# An antibody Fv against a ubiquitin-like protease domain

The starting design is an antibody Fv set against a ubiquitin-like protease family domain from Acacia crassicarpa. Nothing here is measured: every structure and every effect on binding is a model's prediction.

Target: MGDLQSTCYLAPIHEGAHWTLCVVCPSKNACYWYDSIRGRPTEDIKNMFAEALRTYRELDGQRDQGGPKWFYPKCHQQPGNTECGYYVISWMQTIVSNGKTTGFQNYFRTEDPYSQDDLDSTRDMMARYLLEHGSFAN

Starting design: VH: QVQLQQSDAELVKPGASVKISCKASGYPFTYLAIHWAKQKPEQGLEWIGYIYPATGSTKYNEKFKGKATLTADKSSSTAYMQLNSLTSEDSAVYFCKRHDYGHWGQGTTLTVSS VL: DIQMTQSPASLSVSVGETVTITCRASENIDNELAWYQQKQGKSPQLLVYAASYLGDGVPSRFSGSGSGTQYSLKINSLQSEDFGSYYCQHELRSPYTFGGGTRLEIK

Folding the sequences together gives this model.
């Protein structure tokens, strides 16, 4: 029950016109880094998450556990230069839709790129969301 | 495909300065930091520092502060390392490398000789 | 600064043998370690990242293991193209130091 109820945070990161995803699991003192061009978090980003986790624990009355352990799971690798935002959205959608908050080390199990159909589907989903919420707001 | 193309070998006199280039292609240049390393034949590899082209932010190995200056030109997708006050101890092959797990430049041989 | 002690400095082995190269870090590096292969006159090439993840296109006879301060690269059933130099590098925090290297020679 605890593992299935553990809180994890999906942190999309934008730096240098590049989008990446960090999944932060405070109960495991772990950060999982997903980058569609095989990059690693910079030292500044790693320091930012370490400080955020320290503050999170202080506010929750917990002791400092030191900096998190970083994991670099296999994930889809983009062939082009401009798709990284769609990769992050697709990863987040998959995680949210599954409702699974564990097993991030092996969540995707592939480095194959998303197909054009996958990317088109993500784009179409975003377009439908905007139309539905625009209709709703009217 | 990702490529890091370094400038040609240099033969220079002691006391001079040199600027080695690393031109990136196959990915957006600002996305990842570029690292630099030095290799003398019998001394192995030494990390010099990195530059993050998006912001110009740098980190240096203390051993190379004052010796090396890292810059980047976003418009040409090129990282640069300037080495100052050259001595024979600076003779080496210099590599650039993406802040990832597997992309290195081909190396630039620097020979400092009187 | 984190020192990386790599051993052995050199090894002479036959094709088909199993080789293990080790790196010891002066402090815990939390699996933030890469292994590189370098052929004479060439750039280093990635073999293993994050201590145990195999790089793209790297033969399965290569494997990395370890945790904390002790890490190993293992080559099963050595092939003639495996000769060259091997380096570890930690990537926990700057400076990102390398091990001293291991020269692998084929008998």
């Amino acid at each position: 029950m605890g593992d299935l109820q553990s809180t994890c945070y999906l942190a999309p990161i934008h730096e240098g016109a590049h989008w990446t995803l960090c999944v932060v699991c405070p109960s495991k003192n772990a950060c999982y880094w997903y980058d569609s061009i095989r990059g690693r978090p910079t030292e500044d980003i790693k320091n930012m998450f370490a400080e955020a986790l320290r503050t999170y624990r202080e506010l929750d009355g917990q002791r400092d556990q030191g900096g998190p352990k970083w994991f670099y799971p296999k994930c889809h690798q983009q062939p082009g230069n401009t798709e990284c935002g769609y990769y992050v959205i697709s990863w987040m959608q998959t995680i949210v839709s599954n409702g699974k908050t564990t097993g991030f080390q092996n969540y995707f199990r592939t480095e194959d790129p998303y197909s054009q159909d996958d990317l088109d589907s993500t784009r179409d989903m975003m377009a439908r969301y905007l139309l539905e919420h625009g209709s709703f707001a009217n | 495909q990702v490529q890091l193309q370094q400038s040609d070998a240099e033969l220079v006199k002691p006391g001079a300065s040199v600027k080695i280039s690393c031109k990136a292609s196959g990915y957006p240049f600002t996305y990842l930091a570029i690292h630099w390393a030095k290799q003398k034949p019998e001394q192995g590899l030494e990390w010099i520092g990195y530059i993050y082209p998006a912001t110009g932010s740098t980190k240096y190995n203390e051993k190379f502060k004052g010796k090396a200056t890292l810059t980047a030109d976003k418009s040409s997708s090129t990282a640069y390392m300037q080495l100052n006050s050259l001595t024979s101890e600076d003779s080496a092959v210099y590599f650039c490398k993406r802040h990832d797990y597997g992309h290195w430049g081909q190396g630039t041989t620097l020979t400092v000789s009187s | 600064d984190i020192q990386m002690t790599q051993s052995p400095a050199s090894l002479s082995v036959s094709v088909g043998e199993t080789v293990t190269i080790t790196c010891r870090a002066s402090e815990n590096i939390d699996n933030e370690l890469a292994w590189y292969q370098q052929k004479q006159g060439k750039s280093p090439q990635l073999l293993v990242y994050a201590a145990s993840y195999l790089g793209d296109g790297v033969p399965s006879r290569f494997s990395g293991s370890g945790s904390g301060t002790q890490y190993s690269l293992k080559i099963n059933s050595l092939q003639s193209e495996d000769f060259g130099s091997y380096y570890c590098q930690h990537e926990l925090r700057s400076p990102y130091t390398f091990g001293g290297g291991t020269r692998l020679e084929i008998k």

The prefixes H: and L: mark the binder's heavy and light chains, numbered sequentially, and unprefixed residues are the target's. The heavy chain lies over the E15–H18 and I37–R40 stretches, while the light chain makes salt bridges to R38, R40 and K46. Each round mutates the best design so far, the parent sequence.

## Charged and polar contacts

Round 1. H:K59 forms a salt bridge with D44, L:D30 grazes K69, and L:Y53 hydrogen-bonds to Q105. Are H:K59→R, L:D30→L and L:Y53→N bad news for binding?

Result: No, the prediction is good news, and this becomes the parent sequence. H:R59 bridges both E43 and D44, L:L30 brushes G67–K69, and L:N53 only grazes Q105. Arginine's broad charged head may suit the paired acids, though no mutation is tested alone.

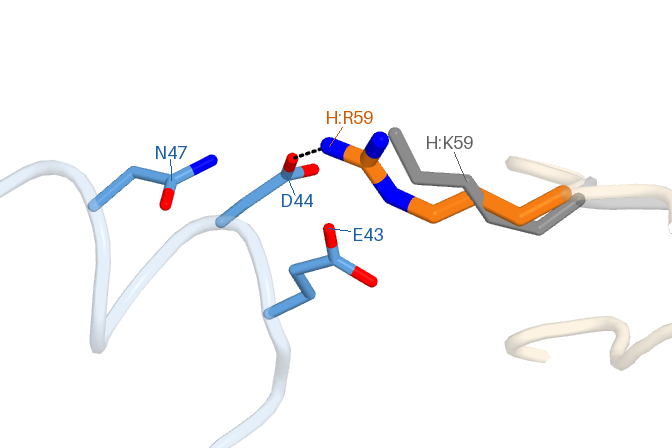
H:K59→R near E43, D44 and N47, with the old side chain gray, the new one orange and target residues blue. Each close-up shows one of several predicted models, with close polar atoms joined by dashes; the discussion ignores those that don't recur across predictions.

Round 2. H:T30 hydrogen-bonds to the G16 backbone, H:L32 packs against I37 and G39, and the H:D100 backbone bonds to R40. Are H:T30→S, H:L32→R and H:D100→S a good idea or a bad one?

Result: A bad one; predicted binding drops sharply, and the model cannot place the binder reliably. A new arginine near R38 and R40 may be repelled.

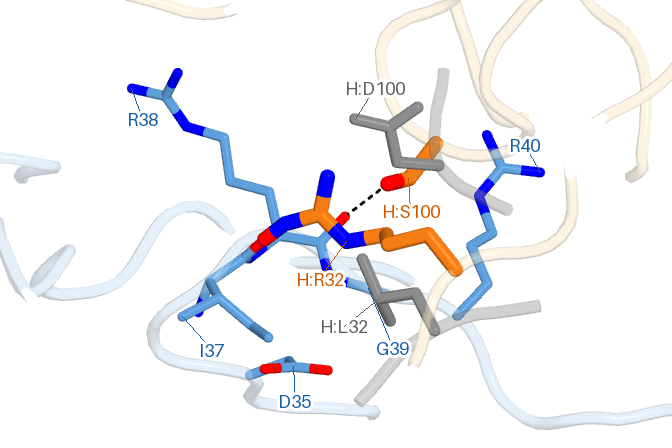
H:L32→R and H:D100→S beside I37–R40.

Round 3. H:Y27 skims I37 and N81, and H:Y52 packs on E15 and bonds to its backbone. L:E32 pairs with K46 and hydrogen-bonds to Y72. How do H:Y27→R, H:Y52→H and L:E32→T affect affinity?

Result: Predicted affinity decreases greatly, leaving no dependable pose. Threonine, short and neutral, probably cannot replace glutamate's link to K46.

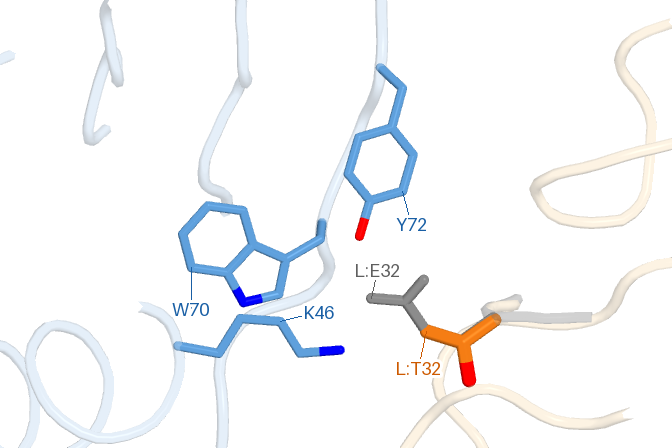
L:E32→T overlaid on the parent's pose, with K46, W70 and Y72.

## The heavy-chain loops and their neighbours

Round 4. H:P28 rests on N81, and H:Y101 on R40 and Y72. L:D56 pairs with R38 but lies near the like-charged E111. Would a variant with H:P28→V, H:Y101→K and L:D56→K beat the parent sequence?

Result: Probably not; it is predicted to fall far short, with its placement uncertain. Both lysines bring positive charge toward target arginines, which may outweigh any relief near E111.

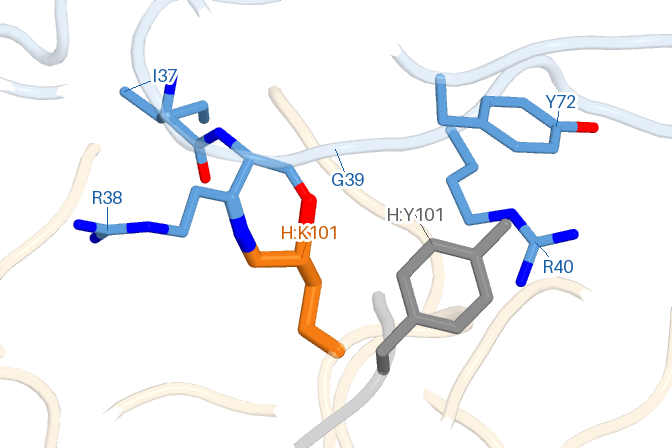
H:Y101→K among I37–R40 and Y72.

Round 5. H:L32 sits on I37 and G39, H:Y52 on E15 and H:A54 on G16, while the H:D100 backbone bonds to R40. Does binding rise after H:L32→I, H:Y52→L, H:A54→R and H:D100→G?

Result: Yes, predicted binding rises, and all four mutations join the parent sequence. H:R54 packs on E15 and G16, H:I32 keeps G39, H:L52 grazes T42, and H:G100 grazes R40. Elsewhere, H:P28 gains packing on I37, H:Y101 on R38 and L:L30 on G67. H:T30 and H:Y31 lose hydrogen bonds to the G16 and N81 backbones, and H:R59 stops packing on E43. The binder seems to resettle, with arginine perhaps taking over tyrosine's hold on E15, but the credit cannot be divided.

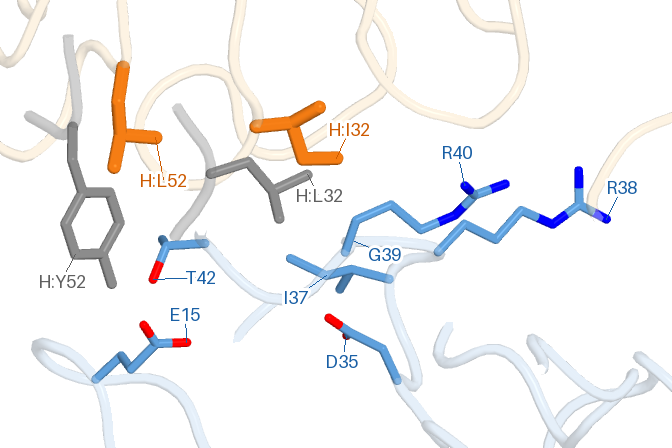
H:L32→I and H:Y52→L, with E15, I37, G39 and T42.

Round 6. H:Y31 packs against H18 and I37, while H:Y101 lies on R38 and hydrogen-bonds to E111. H:Y50 just reaches E43, and the framework residue L:Y49 skims R40, Y72, K74 and E111. Do H:Y31→D, H:Y50→H, H:Y101→F and L:Y49→M spell trouble for binding?

Result: Yes, serious trouble in the prediction, and no convincing complex forms. Aspartate is probably a poor partner for hydrophobic I37, and phenylalanine lacks the hydroxyl to bond with E111.

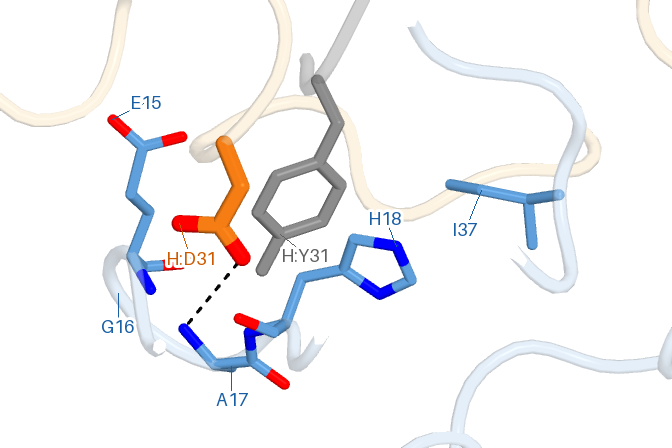
H:Y31→D beside E15–H18 and I37.

## Around R40, E43 and K46

Round 7. L:L30 packs along G67–K69 and makes a backbone hydrogen bond with W70. L:E91 pairs with R40 and bonds to K46 through its backbone, and L:Y96 hydrogen-bonds to E43. Are L:L30→N, L:E91→T and L:Y96→G wise or unwise?

Result: Unwise; modelled binding drops steeply, with no trustworthy pose. Losing a salt bridge, a hydrogen bond and nonpolar packing together may be too much.

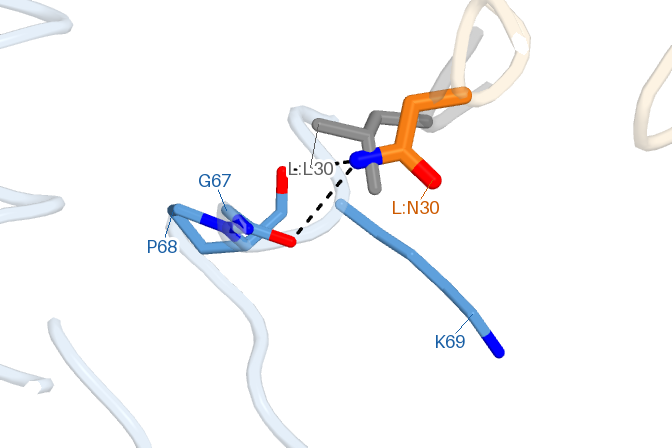
L:L30→N next to G67, P68 and K69.

Round 8. H:R54 covers E15 and G16, H:G100 lightly touches R40, and L:S94 hydrogen-bonds to E43 through both backbone and side chain. What do H:R54→G, H:G100→L and L:S94→K do to affinity?

Result: Computed affinity decreases markedly, and the binder finds no clear position. Glycine gives up the side chain that covers E15, and leucine may crowd R40.

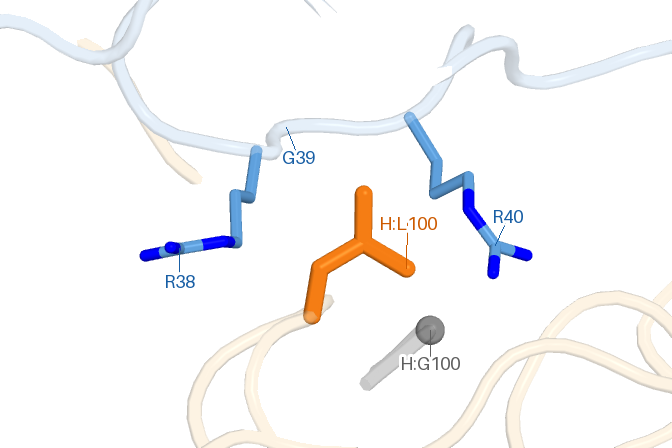
H:G100→L near R38, G39 and R40.

## The first light-chain loop and the G67–Y72 stretch

Round 9. H:P28 touches I37, H:G100 grazes R40, and L:L30 lines G67–K69. L:E32 pairs with K46, packs on W70 and Y72, and bonds to Y72. Would H:P28→M, H:G100→D, L:L30→W and L:E32→Y outdo the parent sequence?

Result: Probably not; predicted binding is far weaker and the pose unresolved. Two large rings may overfill this loop's space, and the K46 salt bridge is forfeited. Aspartate at H:100 is tolerated in earlier designs, so it is a less obvious suspect.

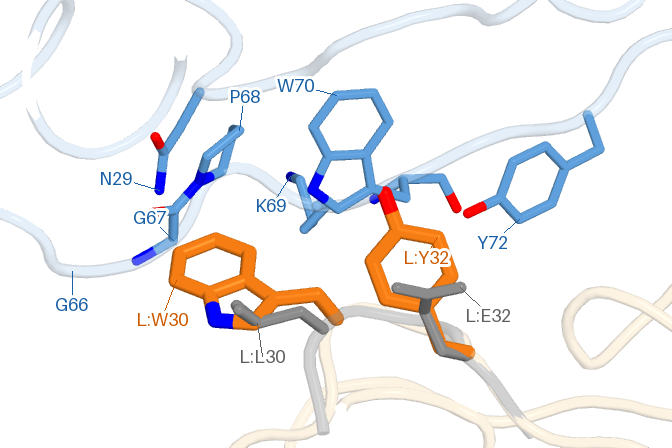
L:L30→W and L:E32→Y overlaid on the parent's pose, along G66–Y72.

Round 10. H:Y101 contacts R38 and E111, L:L30 contacts G67–W70, and L:E32 holds K46, W70 and Y72. Does binding rise after H:Y101→L, L:L30→D and L:E32→L?

Result: No, predicted binding falls a long way, without a credible pose. The leucines cannot make the polar bonds to E111, K46 and Y72, a plausible cause.

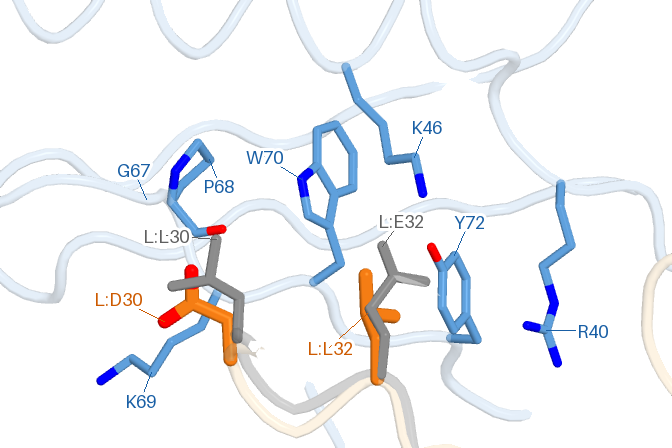
L:E32→L and L:L30→D overlaid on the parent's pose, with K46 and G67–Y72.

Round 11. H:R98 brushes I37 and R38, H:Y101 spans R38 and E111, and L:E32 links K46 with Y72. Are H:R98→D, H:Y101→L and L:E32→F bad news?

Result: Yes, very bad news for predicted binding; the placement is again unreliable. Phenylalanine might seem suited to W70 and Y72, but it offers K46 no countercharge.

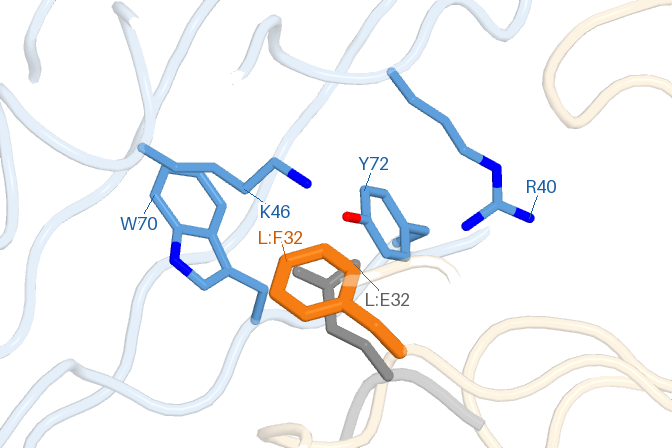
L:E32→F among R40, K46, W70 and Y72.

Round 12. H:P28 lies against I37, L:L30 against G67–K69, and L:E32 against K46, W70 and Y72. Are H:P28→F, L:L30→F and L:E32→M a good move or a bad one?

Result: A bad one; expected binding plunges, and no firm pose emerges. Methionine has roughly glutamate's reach, which hints that charge matters at L:32, though either new ring could also be responsible.

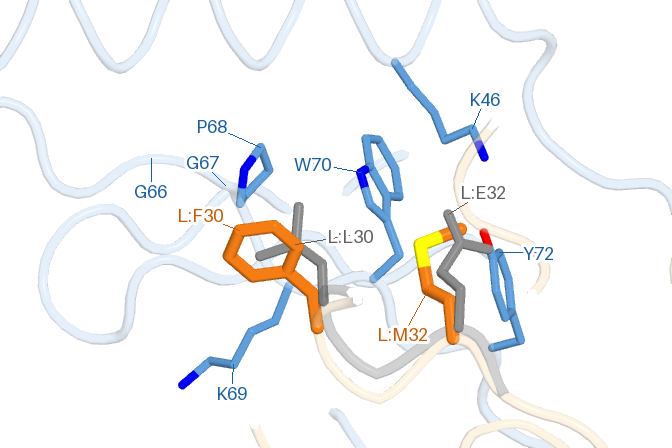
L:E32→M and L:L30→F overlaid on the parent's pose, with K46 and G66–Y72.

## The third light-chain loop

Round 13. H:G100 skims R40, L:L30 packs on G67–K69, and the L:L92 backbone bonds to K46. How does affinity respond to H:G100→F, L:L30→D and L:L92→W?

Result: Predicted affinity decreases heavily, with the complex poorly defined. The starting design accommodates L:D30, so crowding by the two aromatics seems a likelier cause.

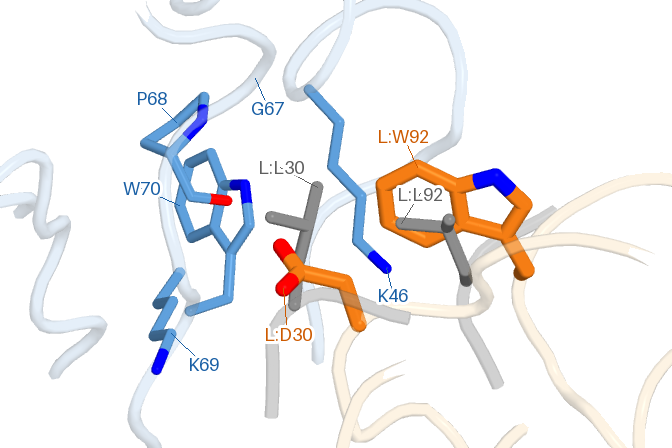
L:L30→D and L:L92→W near K46 and G67–W70.

Round 14. L:S52 grazes Q105, L:R93 grazes E43, and L:S94 hydrogen-bonds to E43. Would L:S52→Q, L:R93→M and L:S94→H beat the parent sequence?

Result: Probably not; the two are predicted to be about even, so the parent sequence stays. L:H94 keeps the hydrogen bonds and, like L:M93, packs on E43, while L:Q52 brushes F71 and Q105. The contacts do not explain why added packing brings no gain.

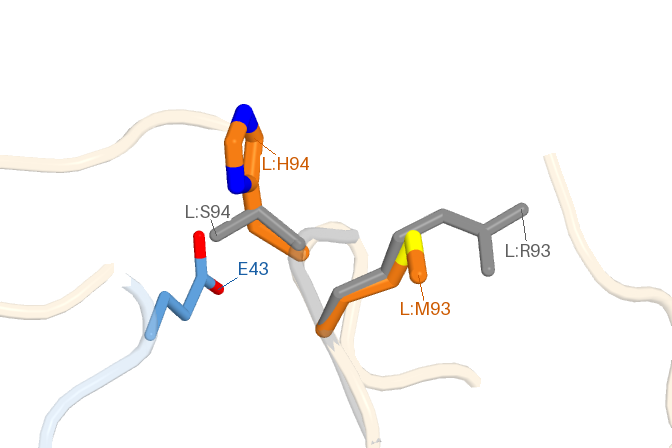
L:S94→H and L:R93→M beside E43.

## What the target wants

The best design carries the mutations of rounds 1 and 5. It is predicted to bind far better than the start, with a moderately confident interface.

Final design: VH: QVQLQQSDAELVKPGASVKISCKASGYPFTYIAIHWAKQKPEQGLEWIGYILPRTGSTRYNEKFKGKATLTADKSSSTAYMQLNSLTSEDSAVYFCKRHGYGHWGQGTTLTVSS VL: DIQMTQSPASLSVSVGETVTITCRASENILNELAWYQQKQGKSPQLLVYAASNLGDGVPSRFSGSGSGTQYSLKINSLQSEDFGSYYCQHELRSPYTFGGGTRLEIK

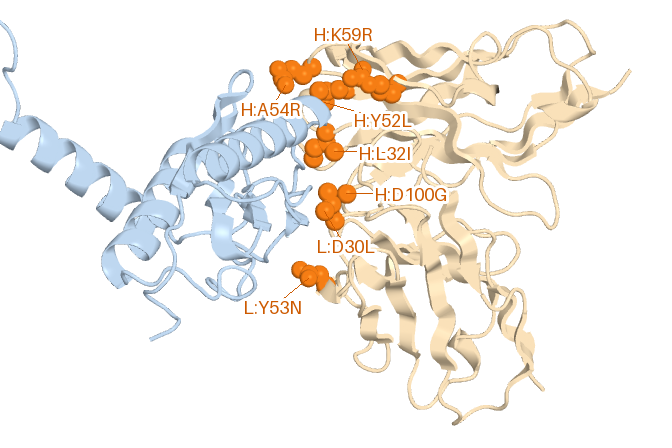
The whole final complex, with the target pale blue, the binder pale orange and side chains that differ from the start as orange spheres.

The predictions favor acids facing the target's basic residues: L:E32 at K46, L:E91 at R40 and L:D56 at R38. They favor arginines at H:54 and H:59, by E15 and E43, and hydrogen-bond donors for E43 at L:94 and L:96.

For packing, they favor tyrosines at H:31 and H:101, proline at H:28, and medium aliphatic side chains at H:32 and L:30. L:N31 and L:N53 add hydrogen bonds to the W70 and Y72 backbones.

They disfavor new positive charge near R38 and R40, bulk at H:100, rings at L:30, and neutral replacements for L:E32. Every mutation comes in a group, so these preferences remain inferences.